# Reshaping an antibody Fv against a sortase

The starting design is an antibody Fv that sits across a sortase from a Chloroflexota bacterium. CDR-H2 covers a largely hydrophobic patch, with CDR-H1 and CDR-L3 on its flanks, while CDR-H3 and CDR-L1 meet an acidic loop. Every structure and binding outcome here is a computational prediction, not a measured result.

Target sequence: MTVPDFGIDLPVVSSQLEVPGNPPSYPLCDVAQYLTSFSQPGEEGTVYIYGHAREGMLLRLLQESLQKNGAALLGARVEVDTSDGQTYVYLIDLVKRHARDFSIAEELAQGEEQVVLQTSEGPTGTVPKLQVGARLVETSPTPADRPPPKPKPTVCA

Starting design: VH: QVQLVQSGAEVKKPGASVKVSCKASGYTFTDYTMHWVRQAPGQRLEWMGWIEPIVDLARYSQKFQDRVTITRDTSTTTAYMELSSLRSEDTAVYYCALLGGGRRGPFLSIWGQGTMVTVSS VL: DIVMTQSPDSLAVSLGERATINCKSSQSLLYTKEQKNALAWYQQKPGQPPNLLIYWASTRASGVPDRFSGSGSGTDFTLTISSLQAEDVAVYYCHQYYSLSHTFGGGTKVEIK

Here is the predicted structure of the unmutated complex.
């Protein structure tokens, strides 16, 4: 998953990866993660991706959300490459600050496809959340010169 | 193997609160939504809500949203359901469950043993 | 919340005969792109939690006898037991999981006539 205008480039994994230490009670480092109870790219509904607000992760989304309610995020591309060789392109059209629920996914019209990028606004694993919504605008084959990601997830200290 | 083990039966007076626990084992606790469903004796199943443990966000049915709170403790792999302002009609068996799945993954239906909560004067 | 309406409330059927249970939703449960309906059917016997029978409207869960079948799409769904057996006496529930707020139907009690 990438947000090129803000320098975000993270592999997206499920929480089934083995990582050193105890099972995590909060998001892993160096990857974004998706909620398996929500949609995957190409399915109707919401693809729900979360990660830490850290340098090299989702911090830029949080920082931008602090200025003019995240107006600079609107219209930015979110790209998700899937293992079947497809790239899904979304445009950010919603910034939901101080979120305490999943209303961003509930408000999506039937038949529409979106991705939601989430990070905590405060300490890791706490509410409220920043939620950035983006609507699907394009699906195309992943460029052959874009290598598959090699995720190295760690438990955040 | 996946197990959901709930706390024991409770007897409460009207106006009190009850907090039922659900200890999960045999899977990665934070990977799956935990649901709460109740059933009064001889009555229908009622979905109460669910929590996404990894992000600590919950969704409640409209019927219960003013009285129910669903929480979790990821360090003990335990989910909790707390129902406040109890009435006699809240007498029911309360279940935790792993329900549903993605359109491309497995569909889950794994239930705890149930916790009987009796509300009587 | 999506309202789920089951009919009939109870049904008496002779052994070996067909039982038909209906479930209607207040809105479509169809993911049109995937052609999947977010609807499940459960069987519940006294003193037990529900057992999954059918998911995605028509997919039989592992270990469920092929006399159980699900059909329908959109807002109208049917559970059919093609040849009722004694062990099929139970309450049957539909369950929608299209919305983030899930809903069960009111149940249909199936008895032997």
């Amino acid at each position: 998953m990438t947000v090129p205008d803000f320098g975000i480039d993270l592999p997206v994994v499920s929480s089934q990866l083995e990582v050193p230490g105890n099972p995590p009670s909060y998001p892993l480092c160096d990857v974004a993660q998706y909620l398996t109870s929500f949609s995957q790219p190409g399915e109707e509904g919401t693809v729900y991706i979360y990660g830490h607000a850290r340098e090299g992760m989702l911090l830029r989304l949080l920082q931008e959300s602090l200025q003019k309610n995240g107006a600079a995020l609107l219209g930015a591309r979110v790209e998700v490459d899937t293992s079947d060789g497809q790239t899904y392109v979304y445009l950010i059209d919603l910034v939901k600050r101080h979120a305490r629920d999943f209303s961003i996914a509930e408000e999506l019209a039937q038949g529409e496809e979106q991705v939601v990028l989430q990070t905590s606004e405060g300490p890791t694993g706490t509410v409220p959340k920043l939620q950035v919504g983006a609507r699907l605008v394009e699906t195309s084959p992943t460029p052959a010169d874009r290598p598959p990601p090699k995720p190295k997830p760690t438990v955040c200290a | 193997q996946v197990q959901l083990v709930q706390s024991g039966a409770e007897v409460k007076k009207p106006g009190a609160s009850v907090k039922v626990s659900c200890k999960a084992s045999g899977y990665t606790f934070t990977d799956y939504t935990m649901h709460w469903v109740r059933q009064a004796p001889g009555q229908r199943l009622e979905w109460m809500g669910w929590i996404e443990p990894i992000v600590d966000l919950a969704r409640y049915s409209q019927k219960f949203q003013d009285r129910v709170t669903i929480t979790r403790d990821t360090s003990t792999t335990t989910a909790y359901m707390e129902l406040s302002s109890l009435r006699s009609e809240d007498t029911a068996v309360y279940y935790c469950a792993l329900l549903g799945g993605g359109r491309r993954g497995p569909f889950l239906s794994i239930w705890g043993q149930g916790t009987m909560v009796t509300v009587s004067s | 919340d999506i309202v789920m309406t089951q009919s009939p409330d109870s049904l008496a059927v002779s052994l070996g005969e067909r039982a038909t249970i209906n479930c209607k939703s207040s809105q479509s449960l169809l993911y049109t792109k995937e052609q999947k309906n977010a609807l499940a059917w459960y069987q519940q016997k006294p003193g037990q939690p529900p057992n999954l029978l059918i998911y995605w409207a028509s997919t039989r869960a592992s270990g469920v006898p092929d006399r159980f079948s699900g059909s329908g799409s959109g807002t109208d769904f049917t559970l059919t037991i093609s040849s009722l057996q004694a062990e099929d006496v139970a309450v049957y529930y539909c369950h929608q999981y299209y919305s983030l707020s899930h809903t069960f139907g009111g149940g249909t009690k199936v008895e032997i006539k």

Numbering is sequential along each chain. Binder residues carry VH or VL, and unlabelled residues belong to the target. Each step is compared with the reference, the best design so far.

## CDR-L1 and the polar edges

Step 1 combines VH D31E, VL L30N and VL E34W. VH D31 contacts S15, Q16 and T36, VL L30 grazes E44 and Q110, and VL E34 rests against E43 while hydrogen-bonding to the E44 backbone. The variant is far inferior by the score. The model cannot place it reliably, so its contacts are unknown.

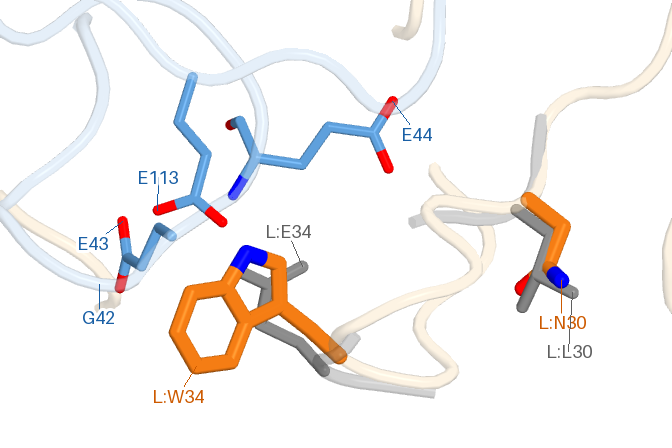
VL E34W and VL L30N, overlaid on the earlier pose near G42, E43, E44 and E113, with old side chains gray, new ones orange and target residues blue. Throughout, dashed lines are the polar contacts of just the one model drawn; the text follows the consensus of the predictions, so the two can differ.

Step 2 tries VL E34G alone, removing the side chain beside E43 and E44. This is predicted to weaken binding greatly, again without a dependable pose. The glutamate's packing and hydrogen bond apparently outweigh the cost of sitting near another acid.

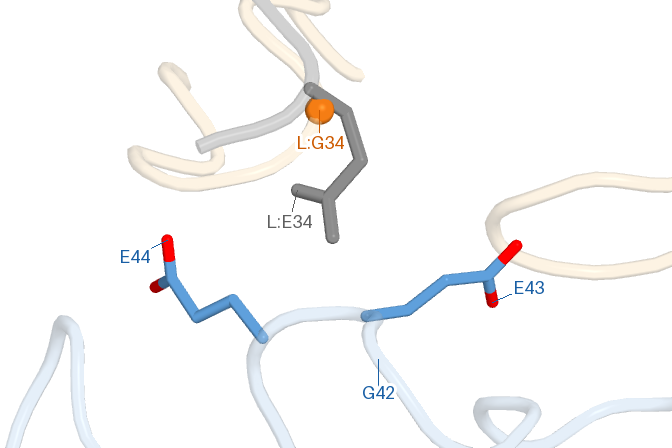
VL E34G, overlaid on the earlier pose near G42, E43 and E44.

Step 3 pairs VH D31E, at the S15 and Q16 edge, with VH R59Q, which replaces an arginine salt-bridged to E106. The pair is predicted to strengthen binding and becomes the reference. VH Q59 hydrogen-bonds to E106. VH E31 keeps Q16, loses S15 and T36, and approaches the acidic E18, which gains a hydrogen bond from VH T28. Either substitution could be responsible.

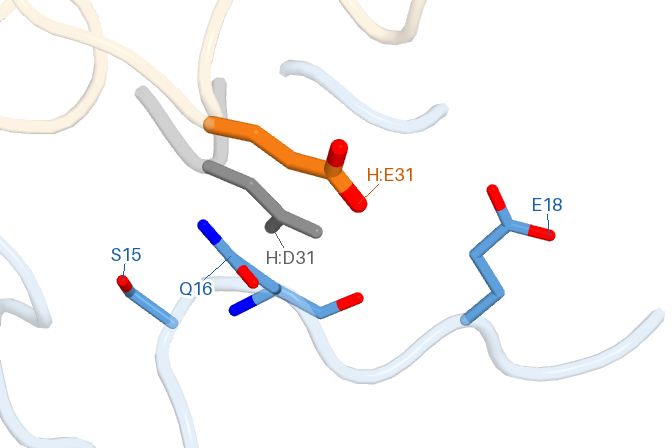
VH D31E beside S15, Q16 and E18.

## CDR-H2 and the CDR3 loops

Step 4 makes VH A58M and VH R103Y. The alanine only brushes R100, D101 and F102, whereas the arginine salt-bridges to E43 and hydrogen-bonds to S39 and the E44 backbone. By the model, this design is far less likely to bind, and its placement is uncertain. Losing a positive charge at the acidic loop is a plausible cause, though the methionine may contribute.

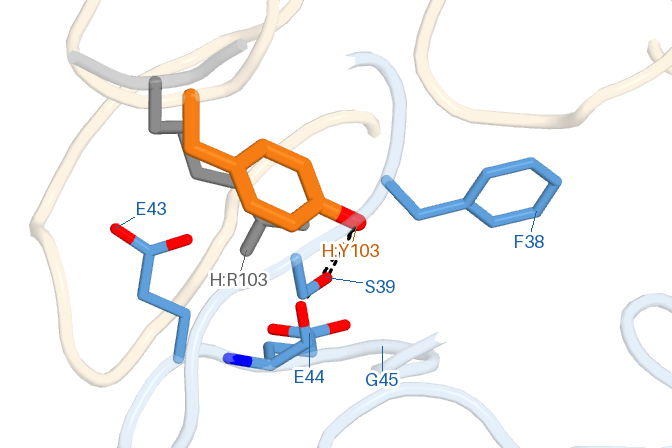
VH R103Y with F38, S39, E43, E44 and G45.

Step 5 introduces VH E52Q, VH I54V and VH V55I. VH E52 touches L35, S37 and F102, VH I54 touches S25 and Y50, and VH V55 lies against L35, Y50 and Q118. Predicted binding is about unchanged, and the reference stays. VH I55 reaches Y48 and F102, but VH Q52 lacks the S37 hydrogen bond and VH V54 loses S25, so gains and losses may cancel.

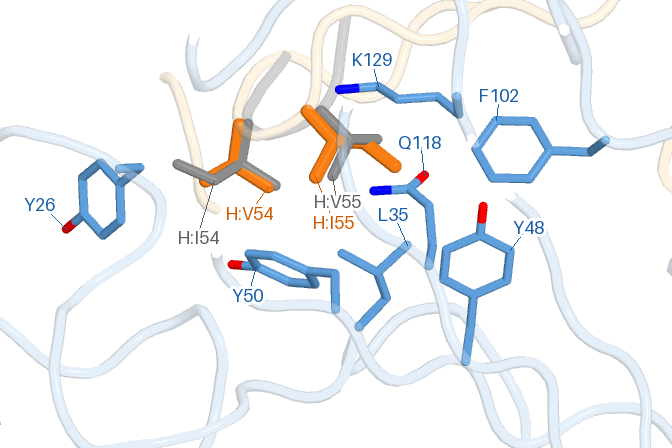
VH V55I and VH I54V among L35, Y48, Y50, F102 and Q118.

Step 6 joins VH V55I with VH P106E and VL S101K. The valine sits on the hydrophobic patch, the proline has no lasting target contact, and the serine skims E106. The combination is predicted to stabilize the complex, and all three carry forward. VH I55 nestles against Y48, Y50 and F102, VL K101 salt-bridges to the target's E106, and VH E106 makes no steady contact. Fuller packing and the new charge pair are likely contributors, though neither is isolated.

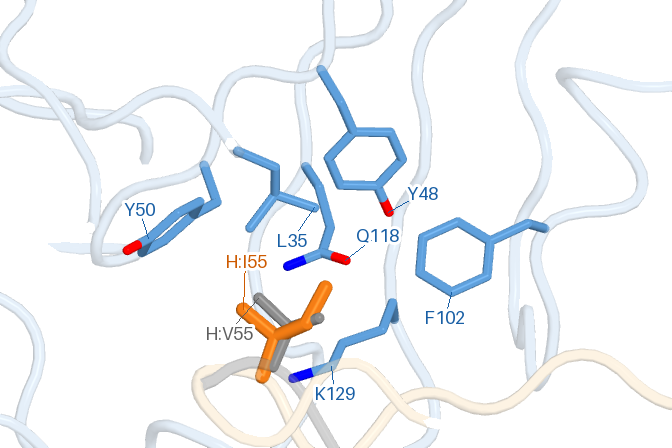
VH V55I among L35, Y48, Y50, F102, Q118 and K129.

## The acidic loop at E43 and E44

Step 7 makes VL Y31D, replacing a ring that lies against E44. The result is inferior by the score. The aspartate finds no stable partner, and VH R103 loses its S39 hydrogen bond. A short acid probably cannot supply the packing and is repelled by E44.

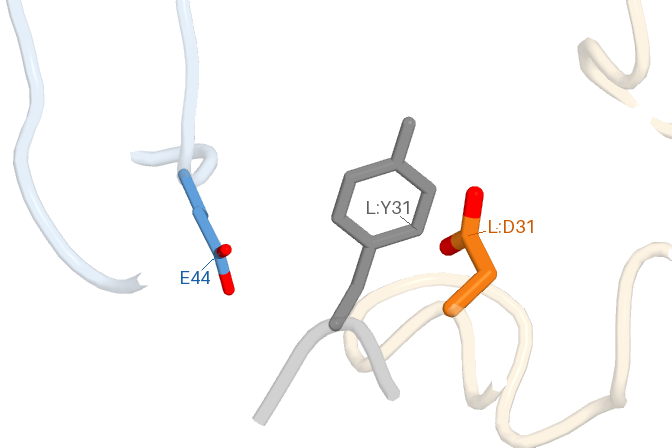
VL Y31D beside E44.

Step 8 combines VH G102D, at a glycine grazing T36 and S37, with VL E34R, at the glutamate that holds the E44 backbone. Binding is predicted to weaken. VL R34 gains a salt bridge to E43, but both it and VH R103 lack the former bonds to the E44 backbone. The new arginine may displace VH R103, although the added aspartate could also hurt.

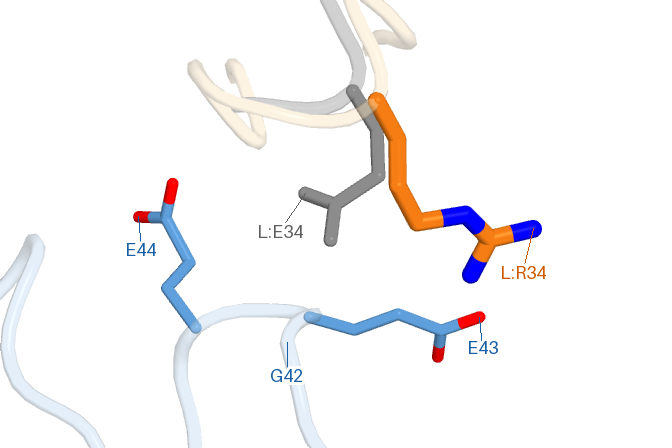
VL E34R beside G42, E43 and E44.

Step 9 tries VH R103K, at the arginine contacting S39, E43 and E44. The variant is level with the reference by the score and is not kept. Lysine retains the packing and both hydrogen bonds without the E43 salt bridge, suggesting that this bridge is dispensable.

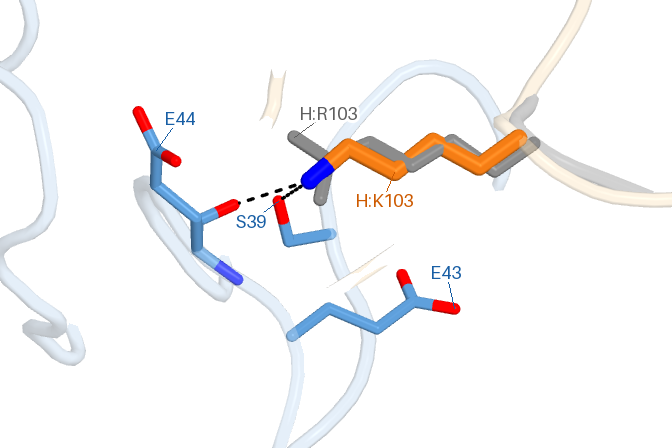
VH R103K with S39, E43 and E44.

## Around F102 and E106

Step 10 makes VH Q59R, restoring arginine where glutamine hydrogen-bonds to E106 and the F102 backbone. This is predicted to destabilize the complex. The arginine salt-bridges to E106 but gives up the backbone bond. With VL K101 already paired to E106, a neutral hydrogen-bonding group may be more useful than a second cation.

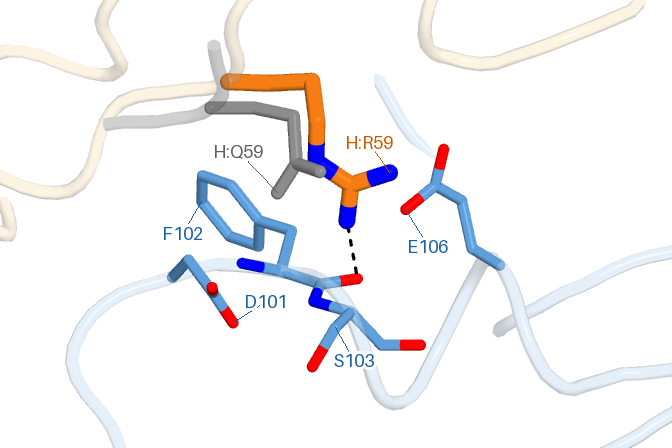
VH Q59R with D101, F102, S103 and E106.

Step 11 tests VH A58Y, where alanine scarcely reaches R100, D101 and F102. The design is less likely to bind, by the model. Tyrosine adds packing against R100 and D101, while VL Y98 loses its packing against E44. These contacts do not clearly explain the decline.

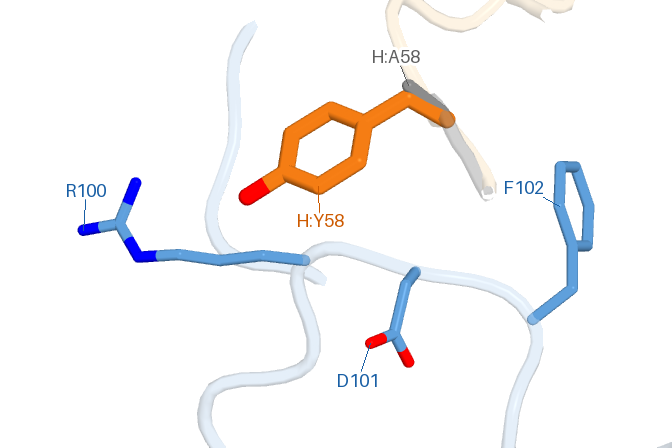
VH A58Y beside R100, D101 and F102.

Step 12 pairs VH I55Y with VL L100V. The isoleucine contacts Y48, Y50 and F102, and the leucine contacts F38 and A105. Together the substitutions are predicted to weaken binding. VH Y55 trades Y48 and F102 for P27, and VL V100 trades A105 for F102 and E106. Hydrogen bonds from VH E52 to S37 and from VH Q59 to E106 disappear, perhaps because the larger ring shifts CDR-H2.

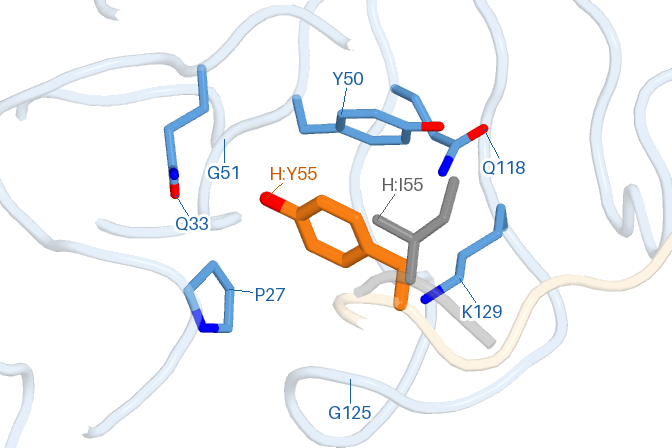
VH I55Y among P27, Y50, Q118 and K129.

## The Q16 edge and the acidic loop

Step 13 makes VH E31D and VH R103P. The glutamate contacts Q16, and the arginine engages S39, E43 and E44. This variant is inferior by the score. VH D31 still touches Q16 but loses the backbone hydrogen bond, and VH P103 has no consistent contact. Proline, which cannot donate hydrogen bonds, is the likelier cause.

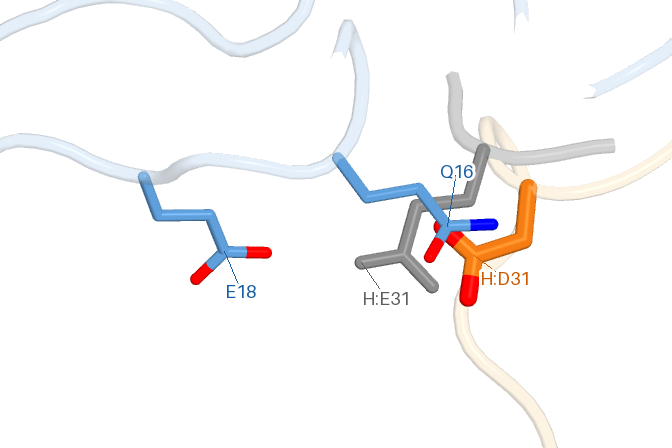
VH E31D beside Q16 and E18.

Step 14 combines VH D56N, VL L30Y and VL Y31K. VH D56 grazes G125 and V127, VL L30 grazes E44 and Q110, and VL Y31 rests on E44. Predicted binding holds about steady, so the reference stands. Each new residue keeps its predecessor's contacts, and lysine's long chain seems able to stand in for the ring.

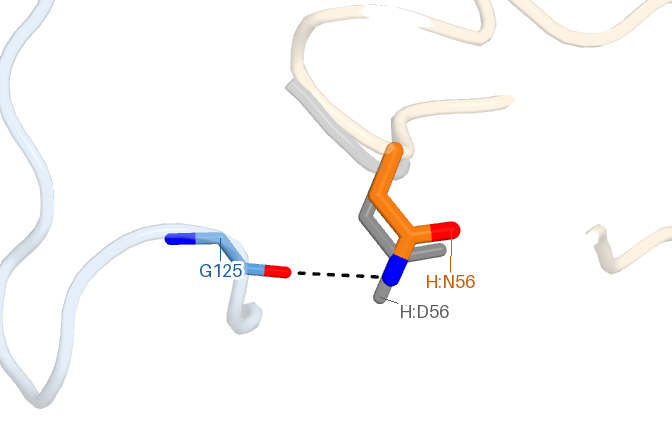
VH D56N near G125.

Step 15 tries VH E31N, where glutamate holds Q16 and lies close to E18. By the model, the variant is more likely to bind, and it becomes the reference. Asparagine preserves the packing and backbone hydrogen bond to Q16, so relief of charge repulsion with E18 is the probable benefit.

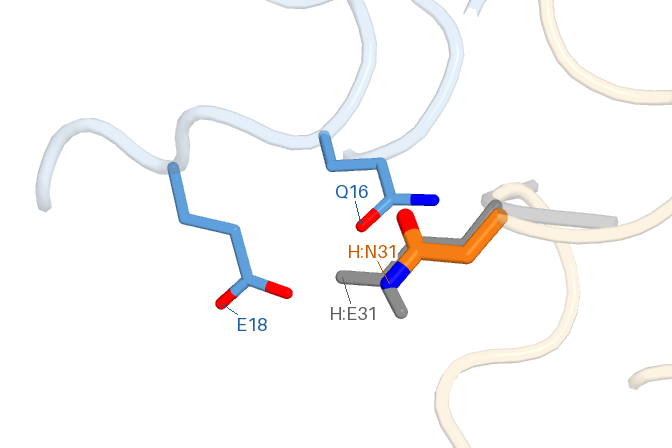
VH E31N beside Q16 and E18.

Step 16 makes VL Y31R at the tyrosine lying on E44. The score rates it about equal, and it is not carried forward. VL R31 hydrogen-bonds to S39 and the E44 backbone, while VH R103 loses those same bonds. One arginine appears simply to take over from the other.

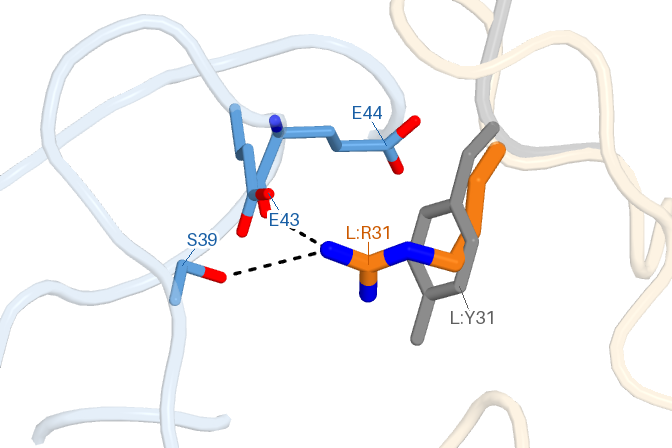
VL Y31R with S39, E43 and E44.

Step 17 pairs VH G102Q, at the glycine near T36 and S37, with VL E34R, at the glutamate contacting E43 and E44. The pair is predicted to destabilize the complex. VH Q102 makes a backbone hydrogen bond to T36 and VL R34 salt-bridges to E43, but VH R103 leaves the acidic loop for Q16. As in step 8, the arginines may compete, though both steps also replace the glycine.

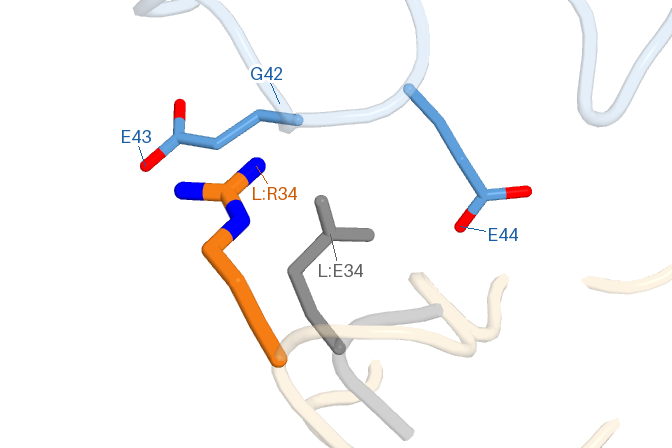
VL E34R near G42, E43 and E44.

## What this sortase wants from a binder

The best design is the one from step 15, far superior to the start by the score and with a confidently modelled interface. Relative to the start, it carries VH D31N, VH V55I, VH R59Q, VH P106E and VL S101K.

Final design: VH: QVQLVQSGAEVKKPGASVKVSCKASGYTFTNYTMHWVRQAPGQRLEWMGWIEPIIDLAQYSQKFQDRVTITRDTSTTTAYMELSSLRSEDTAVYYCALLGGGRRGEFLSIWGQGTMVTVSS VL: DIVMTQSPDSLAVSLGERATINCKSSQSLLYTKEQKNALAWYQQKPGQPPNLLIYWASTRASGVPDRFSGSGSGTDFTLTISSLQAEDVAVYYCHQYYSLKHTFGGGTKVEIK

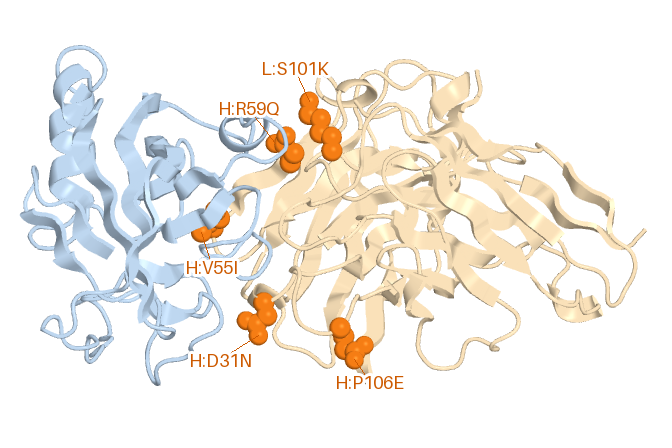
The final complex, with the target pale blue, the binder pale orange and side chains that differ from the start as orange spheres.

On the hydrophobic patch, the predictions favor a branched aliphatic residue at VH 55 against Y48, Y50 and F102, with VH W50 and VL L100 covering F38. Around E106, they favor neutral glutamine at VH 59 alongside lysine at VL 101. Near Q16 and E18, they prefer a small, uncharged amide at VH 31.

At the acidic loop, the predictions reward hydrogen bonds to the E44 backbone more than extra positive charge. They favor arginine or lysine at VH 103 and glutamate at VL 34, and accept tyrosine or a long basic side chain at VL 31.

They argue against an acid at VL 31, bulk at VH 58 and removal of the VL 34 side chain. Tyrosine at VH 55 and replacements for VH G102 also look unfavorable, though that evidence comes only from combined substitutions.